Nanobody variants against a PIN domain protein

The target is a PIN domain protein from the Terrabacteria group: MFVLDASALLAFLQEEPGCQRVEQTLGQGVVSAANWSEVIQKLISRGADVSLATNLLFSYGLKVREVSESDAVAAAQMWQPGTSLSLGDRLCLALGKRLNATVLTADKAWGEGNGIEQIR

The starting nanobody, numbered sequentially along its chain, is: QWQLVESGGGLVQAGGSLRLSCTASGFTGRIRLMGWYRQTAGNEREWVAYILSSGSTNYADSVKGRFTISRDNAKNTVYLQMNSLKPEDTAVYYCTAVVIRRDGIWSQYWGQGTPVTVSS

This is the structural model for those sequences.
């Protein structure tokens, strides 16, 4: 099972570097509803066909997970003064911890290791 | 000007086979996927199969194990091999292509359709 952030999913949709690694994981992939909202917002802002892109992702078996109270608490506990990690980022990482799953990202600010995999 | 040219439809007896072809030309962006939808009278178009630029394939449950999508990159052509055909496979089959433009916009294009009739 893999948790994918918005940057990973967008890299797949746009055929950016790392898209093949994301594709390999989609059948066992989950995304937090918070990050799903970010993907949809990005598609809208680009004038993309949202239902086409989302149907493609669902056809691979991607699942959207609701944000739980425990995820919200865990995301708050990850916050530190001066952090560059948004609430959405921390909700993604919280989901990864709760599911004991590798988190895939293209955002280099997240680093690598400790359950985080860079797709490129 | 872009084109999606379908061929290979026709009349076949139940249990028989047909091979549909679709050739894409004239697109100015990157083709992210090509695939097939089908439509019966009075219904919405139904997804059948697609093949991504990576070569990855996916199928609707109703056709898994009977239909195979493939691509000849040299001819920019996709094929749908339809085996073990059933009367419920009777439909107009539409080729589709999804193109990513340089600004990240997804555009979906449709062929004119090729009728398939499966007689009992």
């Amino acid at each position: 099972m893999f948790v994918l952030d918005a940057s990973a999913l967008l890299a797949f949709l746009q055929e950016e570097p790392g898209c093949q690694r994301v594709e390999q994981t989609l059948g066992q992939g989950v995304v937090s509803a918070a990050n799903w909202s970010e993907v949809i917002q990005k598609l809208i802002s680009r004038g993309a066909d949202v239902s086409l892109a989302t149907n493609l992702l669902f056809s691979y078996g991607l699942k959207v997970r609701e944000v739980s109270e425990s995820d919200a608490v865990a995301a708050a506990q990850m916050w530190q003064p001066g952090t560059s990690l948004s609430l959405g980022d921390r909700l993604c990482l919280a989901l990864g911890k709760r599911l004991n799953a590798t988190v895939l990202t293209a955002d280099k600010a997240w680093g690598e290791g400790n359950g985080i995999e860079q797709i490129r | 000007q872009w084109q999606l040219v379908e061929s290979g439809g026709g009349l076949v007896q139940a249990g028989g086979s047909l091979r549909l072809s679709c050739t894409a030309s004239g697109f100015t962006g990157r083709i992210r996927l090509m695939g097939w939808y089908r439509q019966t009278a009075g219904n919405e178009r139904e997804w059948v199969a697609y093949i991504l630029s990576s070569g990855s394939t996916n199928y609707a449950d109703s056709v898994k194990g009977r239909f195979t999508i493939s691509r000849d990159n040299a001819k920019n052509t996709v094929y749908l091999q339809m085996n073990s055909l059933k009367p419920e496979d009777t439909a107009v089959y539409y080729c589709t292509a999804v193109v990513i433009r340089r600004d990240g916009i997804w555009s979906q294009y449709w062929g004119q359709g090729t009728p398939v009739t499966v007689s009992s």

The structures and binding effects described here may be plausible, but all are computed and none is measured.

The first step, R32H in CDR1, gives a poorer predicted binder than the starting design, which remains the reference. Binder R32 hydrogen-bonds to the backbone of target F12 and lies against target E15, forming a salt bridge with it. The histidine variant cannot be placed reliably on the target, perhaps because the shorter side chain fails to reach these partners.

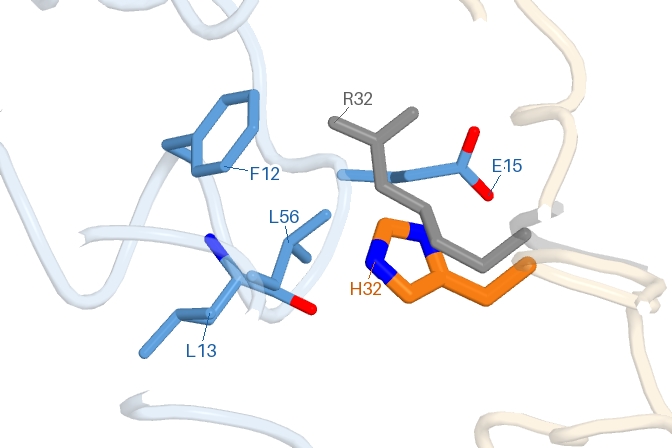
Close-up of R32H with target F12, L13, E15 and L56, showing the old side chain in gray, the new one in orange and target residues in blue. In every panel, a dashed line is a polar contact in that particular model; the discussion ignores those that don't recur across predictions.

With G104R in CDR3, predicted binding is improved, and this variant becomes the reference. The glycine only grazes target Q14, and the arginine only grazes target R46. Such light contact, now between two positively charged residues, does not explain the gain.

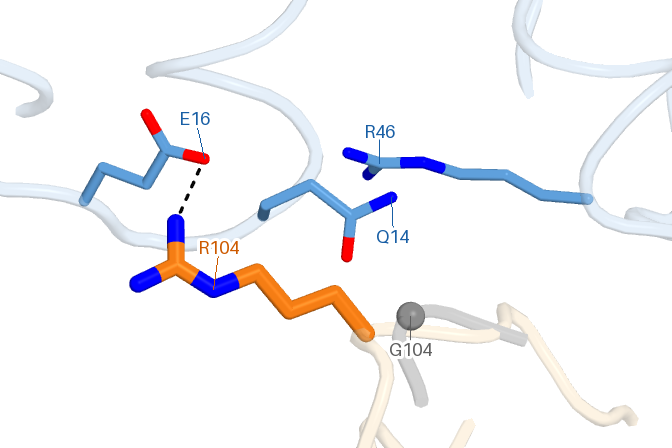
Close-up of G104R with target Q14, E16 and R46.

R32K in CDR1 makes the modelled interaction weaker. Lysine keeps the hydrogen bond to the target F12 backbone and the salt bridge with target E15, and binder I100 gains contact with E15. However, binder R30 loses its hydrogen bond to the target Q14 backbone. Positive charge alone seems insufficient to replace the long, flat-tipped arginine, which is retained.

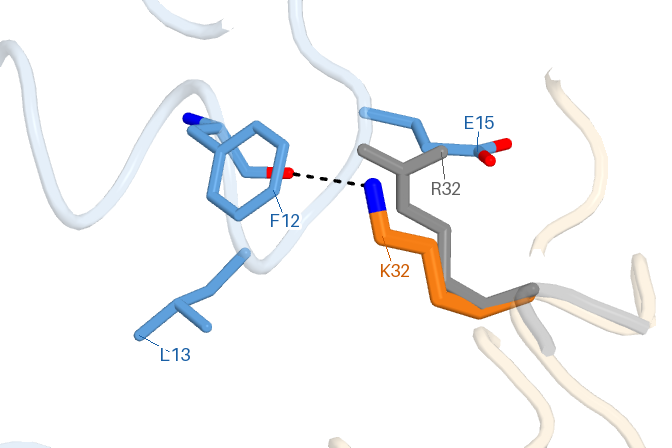
Close-up of R32K with target F12, L13 and E15.

V98Q in CDR3 ranks worse than the reference. Valine rests against target L52, whereas glutamine only brushes target L13 and L52. Binder W106 also gives up target L52 and L56 for L43. A longer, polar side chain probably suits this leucine-rich surface less well than a compact, nonpolar one.

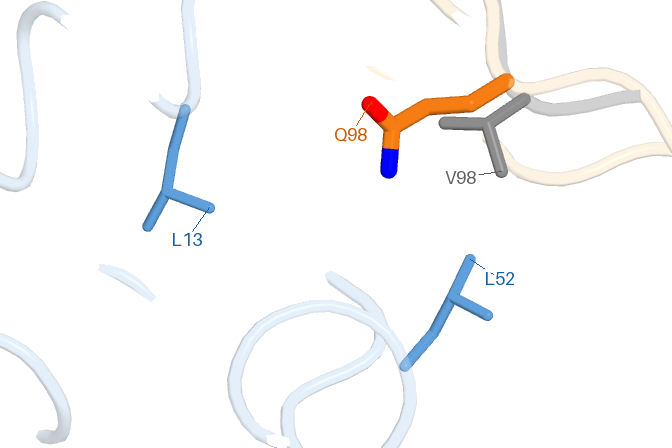
Close-up of V98Q with target L13 and L52.

The CDR1 substitution L33W is predicted to be damaging. Leucine touches target L56, and tryptophan covers both L56 and target L52. Binder W106 loses those same leucines, instead meeting target L43 and the backbone of target R46, while binder R104 sits near the like charge of R46. The added bulk may compete with CDR3 for the same surface.

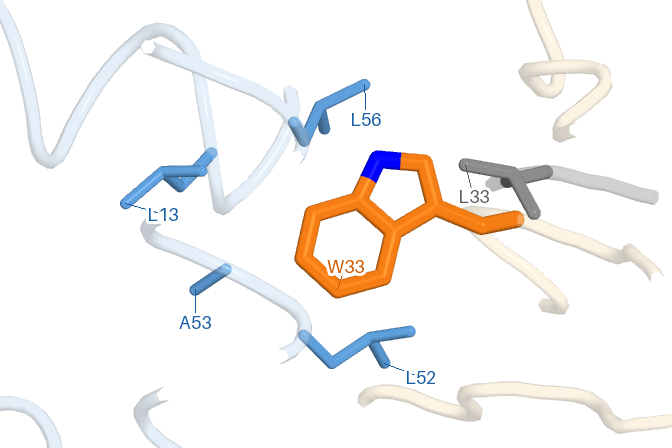
Close-up of L33W with target L13, L52, A53 and L56.

R32Q in CDR1 yields a far poorer predicted binder. In place of arginine's contacts with target F12 and E15, there is no dependable bound arrangement to examine. Glutamine can donate hydrogen bonds, but it may lack the reach and broad surface to be useful here.

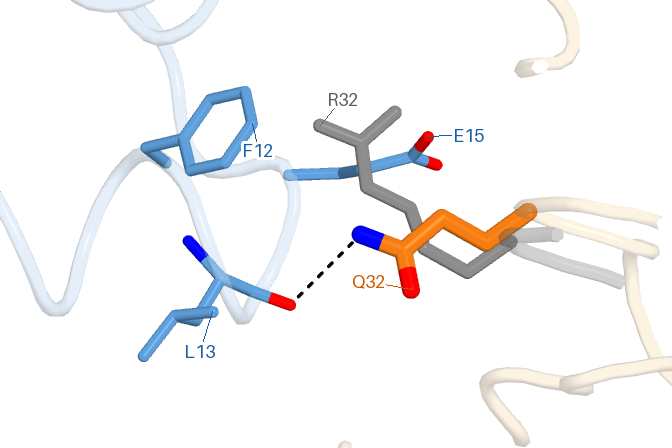
Close-up of R32Q with target F12, L13 and E15.

After S53G in CDR2, predicted binding is essentially unchanged, and the reference keeps its serine. The serine hydrogen-bonds to target E15, while glycine makes no lasting contact. That bond appears dispensable, possibly because binder R30 and R32 also engage E15.

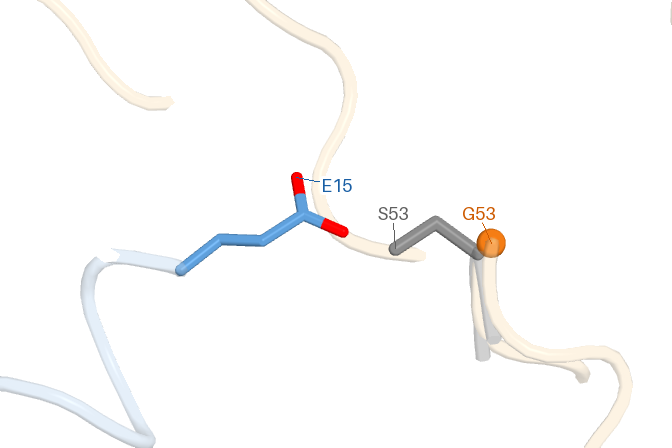
Close-up of S53G with target E15.

N58A in CDR2 makes the modelled interaction stronger and joins G104R in the reference. Asparagine's hydrogen bond to the target S59 backbone gives way to alanine packing against target S59 and Y60. Nearby, binder L52 reaches target E23 and the binder S56 backbone hydrogen-bonds to Y60, although binder Y50 loses its bond to S59 and binder W106 leaves target A48. The smaller side chain may let CDR2 settle more comfortably against this helix.

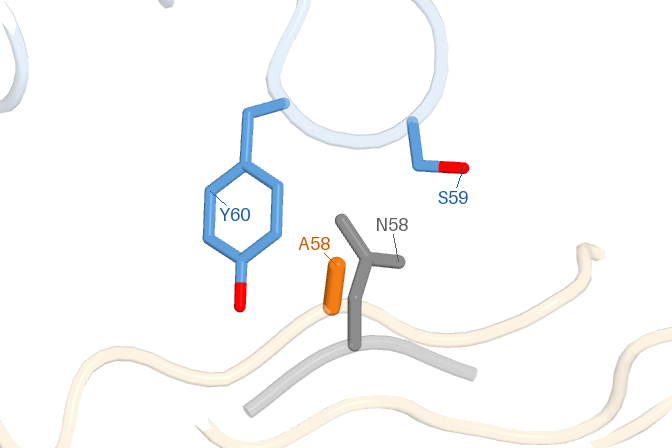
Close-up of N58A with target S59 and Y60.

With W106H in CDR3, predicted binding is greatly reduced. Tryptophan hydrogen-bonds to the target L13 backbone and lies against target L13, L52, A53 and L56. Histidine still touches the leucines but loses the bond and A53. The whole nanobody shifts, making some new contacts while separating binder R30 from the target Q14 backbone, binder W47 from target S59 and binder Y50 from target L56. The large indole ring probably anchors the binder in a way the smaller, more polar imidazole cannot.

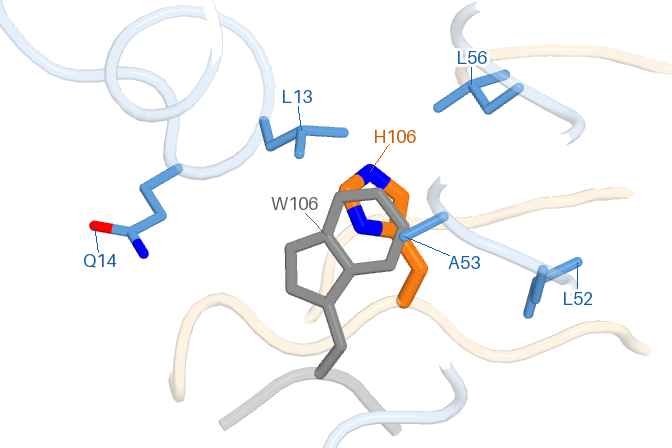
Close-up of W106H with target L13, Q14, L52, A53 and L56.

The charge reversal D103K in CDR3 is predicted to be tolerated, ranking about level with the reference, and is not carried forward. Neither side chain has a persistent target contact, which may be why charge matters little here. Neighbouring binder R104 gains contact with target Q14, without evident benefit.

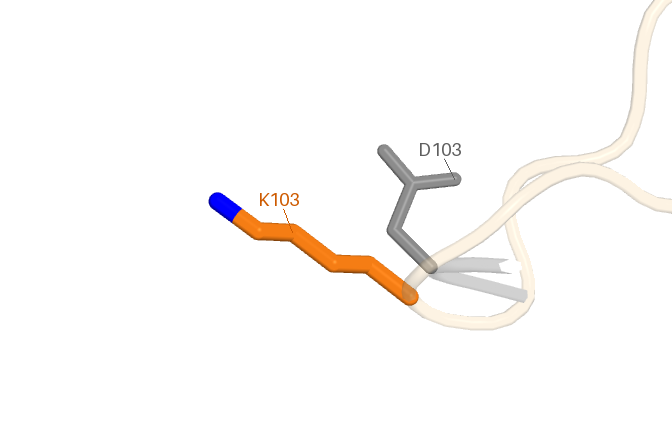
Close-up of D103K, with no target residue near enough to be drawn.

T57L in CDR2 ranks worse. Threonine only skims target Y60, and leucine finds no stable partner. Binder S56 now packs against and hydrogen-bonds to Y60 but loses its backbone bond to it, while binder A58 leaves target S59 and binder L52 leaves target E23. The cost may therefore be indirect, since these lost contacts are ones that arrived with N58A.

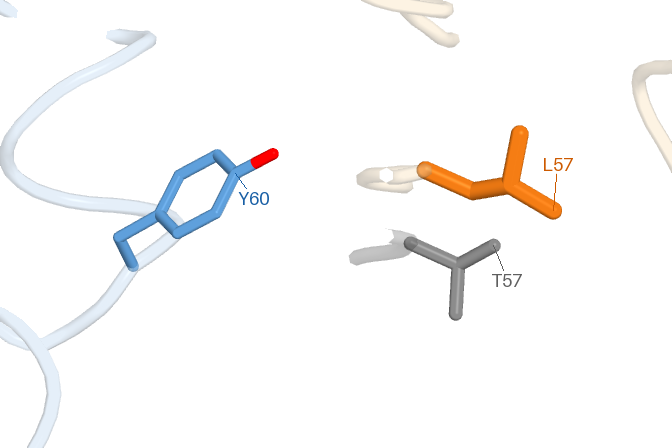
Close-up of T57L with target Y60.

R32Y in CDR1 leaves predicted binding about the same, so arginine stays. Tyrosine gives up the salt bridge with target E15 but still lies against it, adds packing with target L13, and hydrogen-bonds to the backbone of L13 instead of F12. Other contacts are traded too, with binder L33 moving from target L56 to target L52. Alongside the histidine, lysine and glutamine results, this suggests that a long side chain with a flat group and a hydrogen-bond donor matters more here than charge.

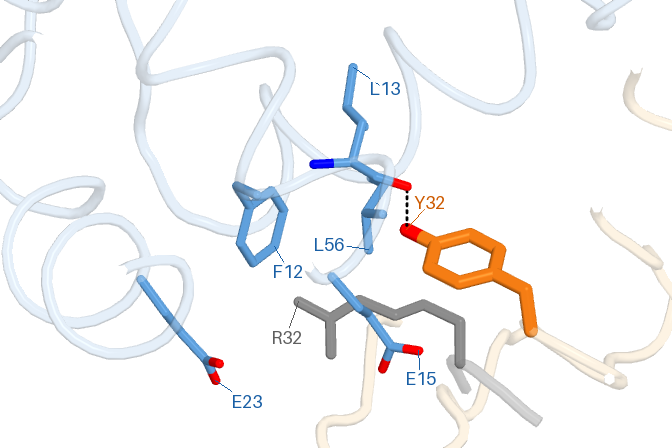
Close-up of R32Y with target F12, L13, E15, E23 and L56.

The modelled interaction gets weaker with S54E in CDR2. Serine hydrogen-bonds to target E23, whereas glutamate places a negative charge close to both target E15 and E23. Among other losses, binder R32 no longer forms its salt bridge with E15. Repulsion from this acidic patch is the likely cause.

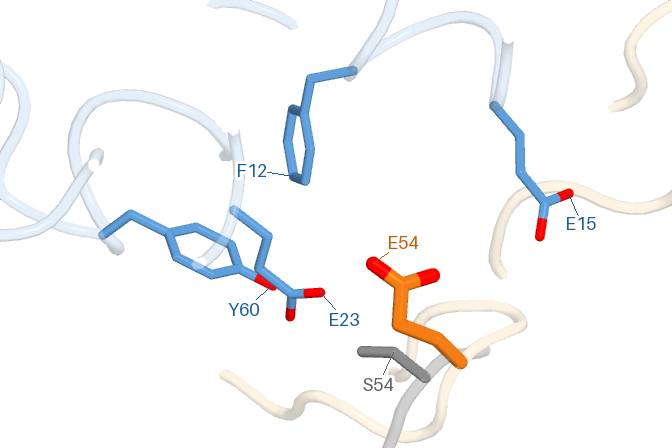
Close-up of S54E with target F12, E15, E23 and Y60.

Y50F in CDR2 is predicted to be roughly neutral, and the reference stands. Tyrosine contacts target L56 and Y60, while phenylalanine lies along target L52, N55 and L56, with a mix of gains and losses elsewhere. The hydroxyl seems unnecessary, consistent with its hydrogen bond to target S59 having already gone with N58A.

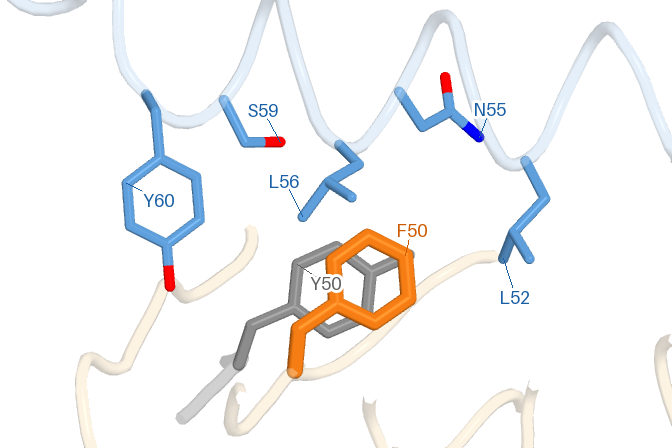
Close-up of Y50F with target L52, N55, L56, S59 and Y60.

In the next step, V98M in CDR3 produces a poorer predicted binder. Methionine touches target L52 just as valine does. Some contacts appear elsewhere, including binder W106 with target L43, but binder L52 and S54 lose target E23 and the binder S56 backbone loses its bond to target Y60. Since glutamine also ranks worse, extra length may be unwelcome here regardless of polarity.

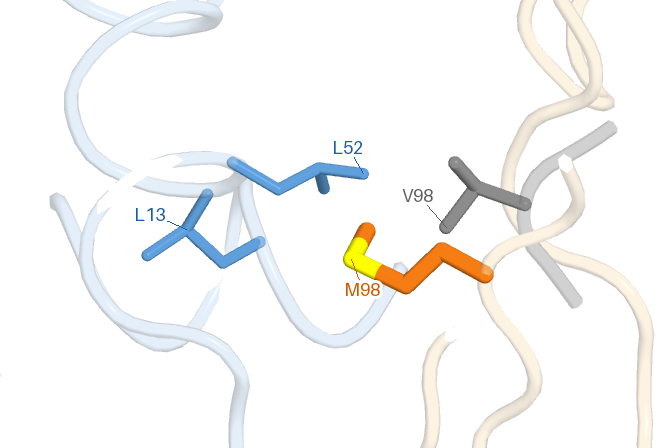
Close-up of V98M with target L13 and L52.

G29Y in CDR1 ranks far better and becomes the reference. Neither glycine nor tyrosine makes sustained contact with the target. Elsewhere, binder R32 adds a hydrogen bond to the target L13 backbone, the binder T57 backbone bonds to target Y60, and binder L33 moves from target L56 to target L52. Binder R30 loses its bond to target Q14, and binder L52 leaves target E23. These exchanges do not clearly explain so large a gain, though replacing a flexible glycine may help shape CDR1.

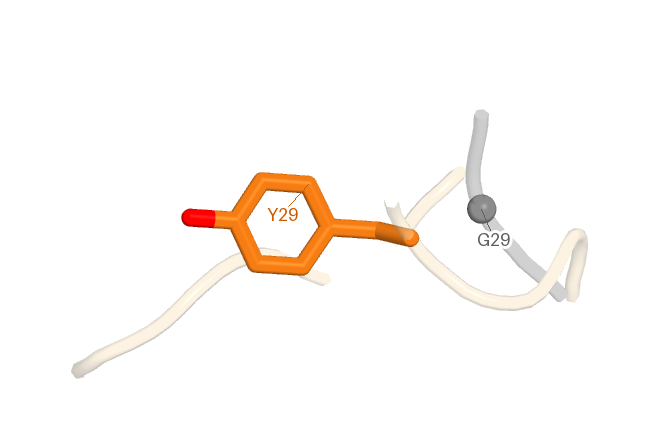
Close-up of G29Y, with no target residue near enough to be drawn.

The best design of the series carries G29Y, N58A and G104R and is a far better predicted binder than the start: QWQLVESGGGLVQAGGSLRLSCTASGFTYRIRLMGWYRQTAGNEREWVAYILSSGSTAYADSVKGRFTISRDNAKNTVYLQMNSLKPEDTAVYYCTAVVIRRDRIWSQYWGQGTPVTVSS

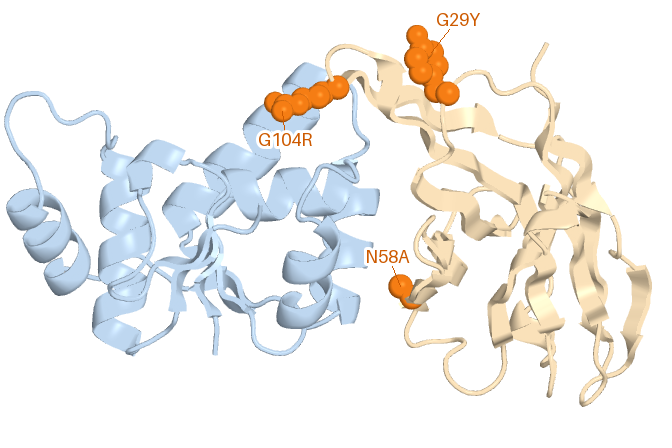
The whole final complex, with the target in pale blue, the binder in pale orange and the side chains that differ from the start as orange spheres.

Against this target, the predictions favor a large aromatic anchor at binder position 106. In the best design, that tryptophan lies against target L13, Q14, L43 and A48. At binder position 32 they favor a long hydrogen-bond donor with a flat group, arginine or tyrosine, which can cover target E15 and reach the backbone at F12 or L13. The target helix running from L52 to Y60 is best met by an aromatic ring at binder position 50, leucine at 33 and the compact residues V98 and A58. Binder S54 offers a small, neutral partner to target E23. Binder Y29 and R104 are also favored, for less clear reasons, although R104 forms a salt bridge with target E16 in the best design, despite lying near target R46 and R120.

Binder positions 53 and 103 tolerate the substitutions tried. The predictions argue against histidine at binder position 106, against histidine, glutamine or lysine at 32, against larger side chains at 33, 57 and 98, and against a negative charge at 54, facing target E15 and E23.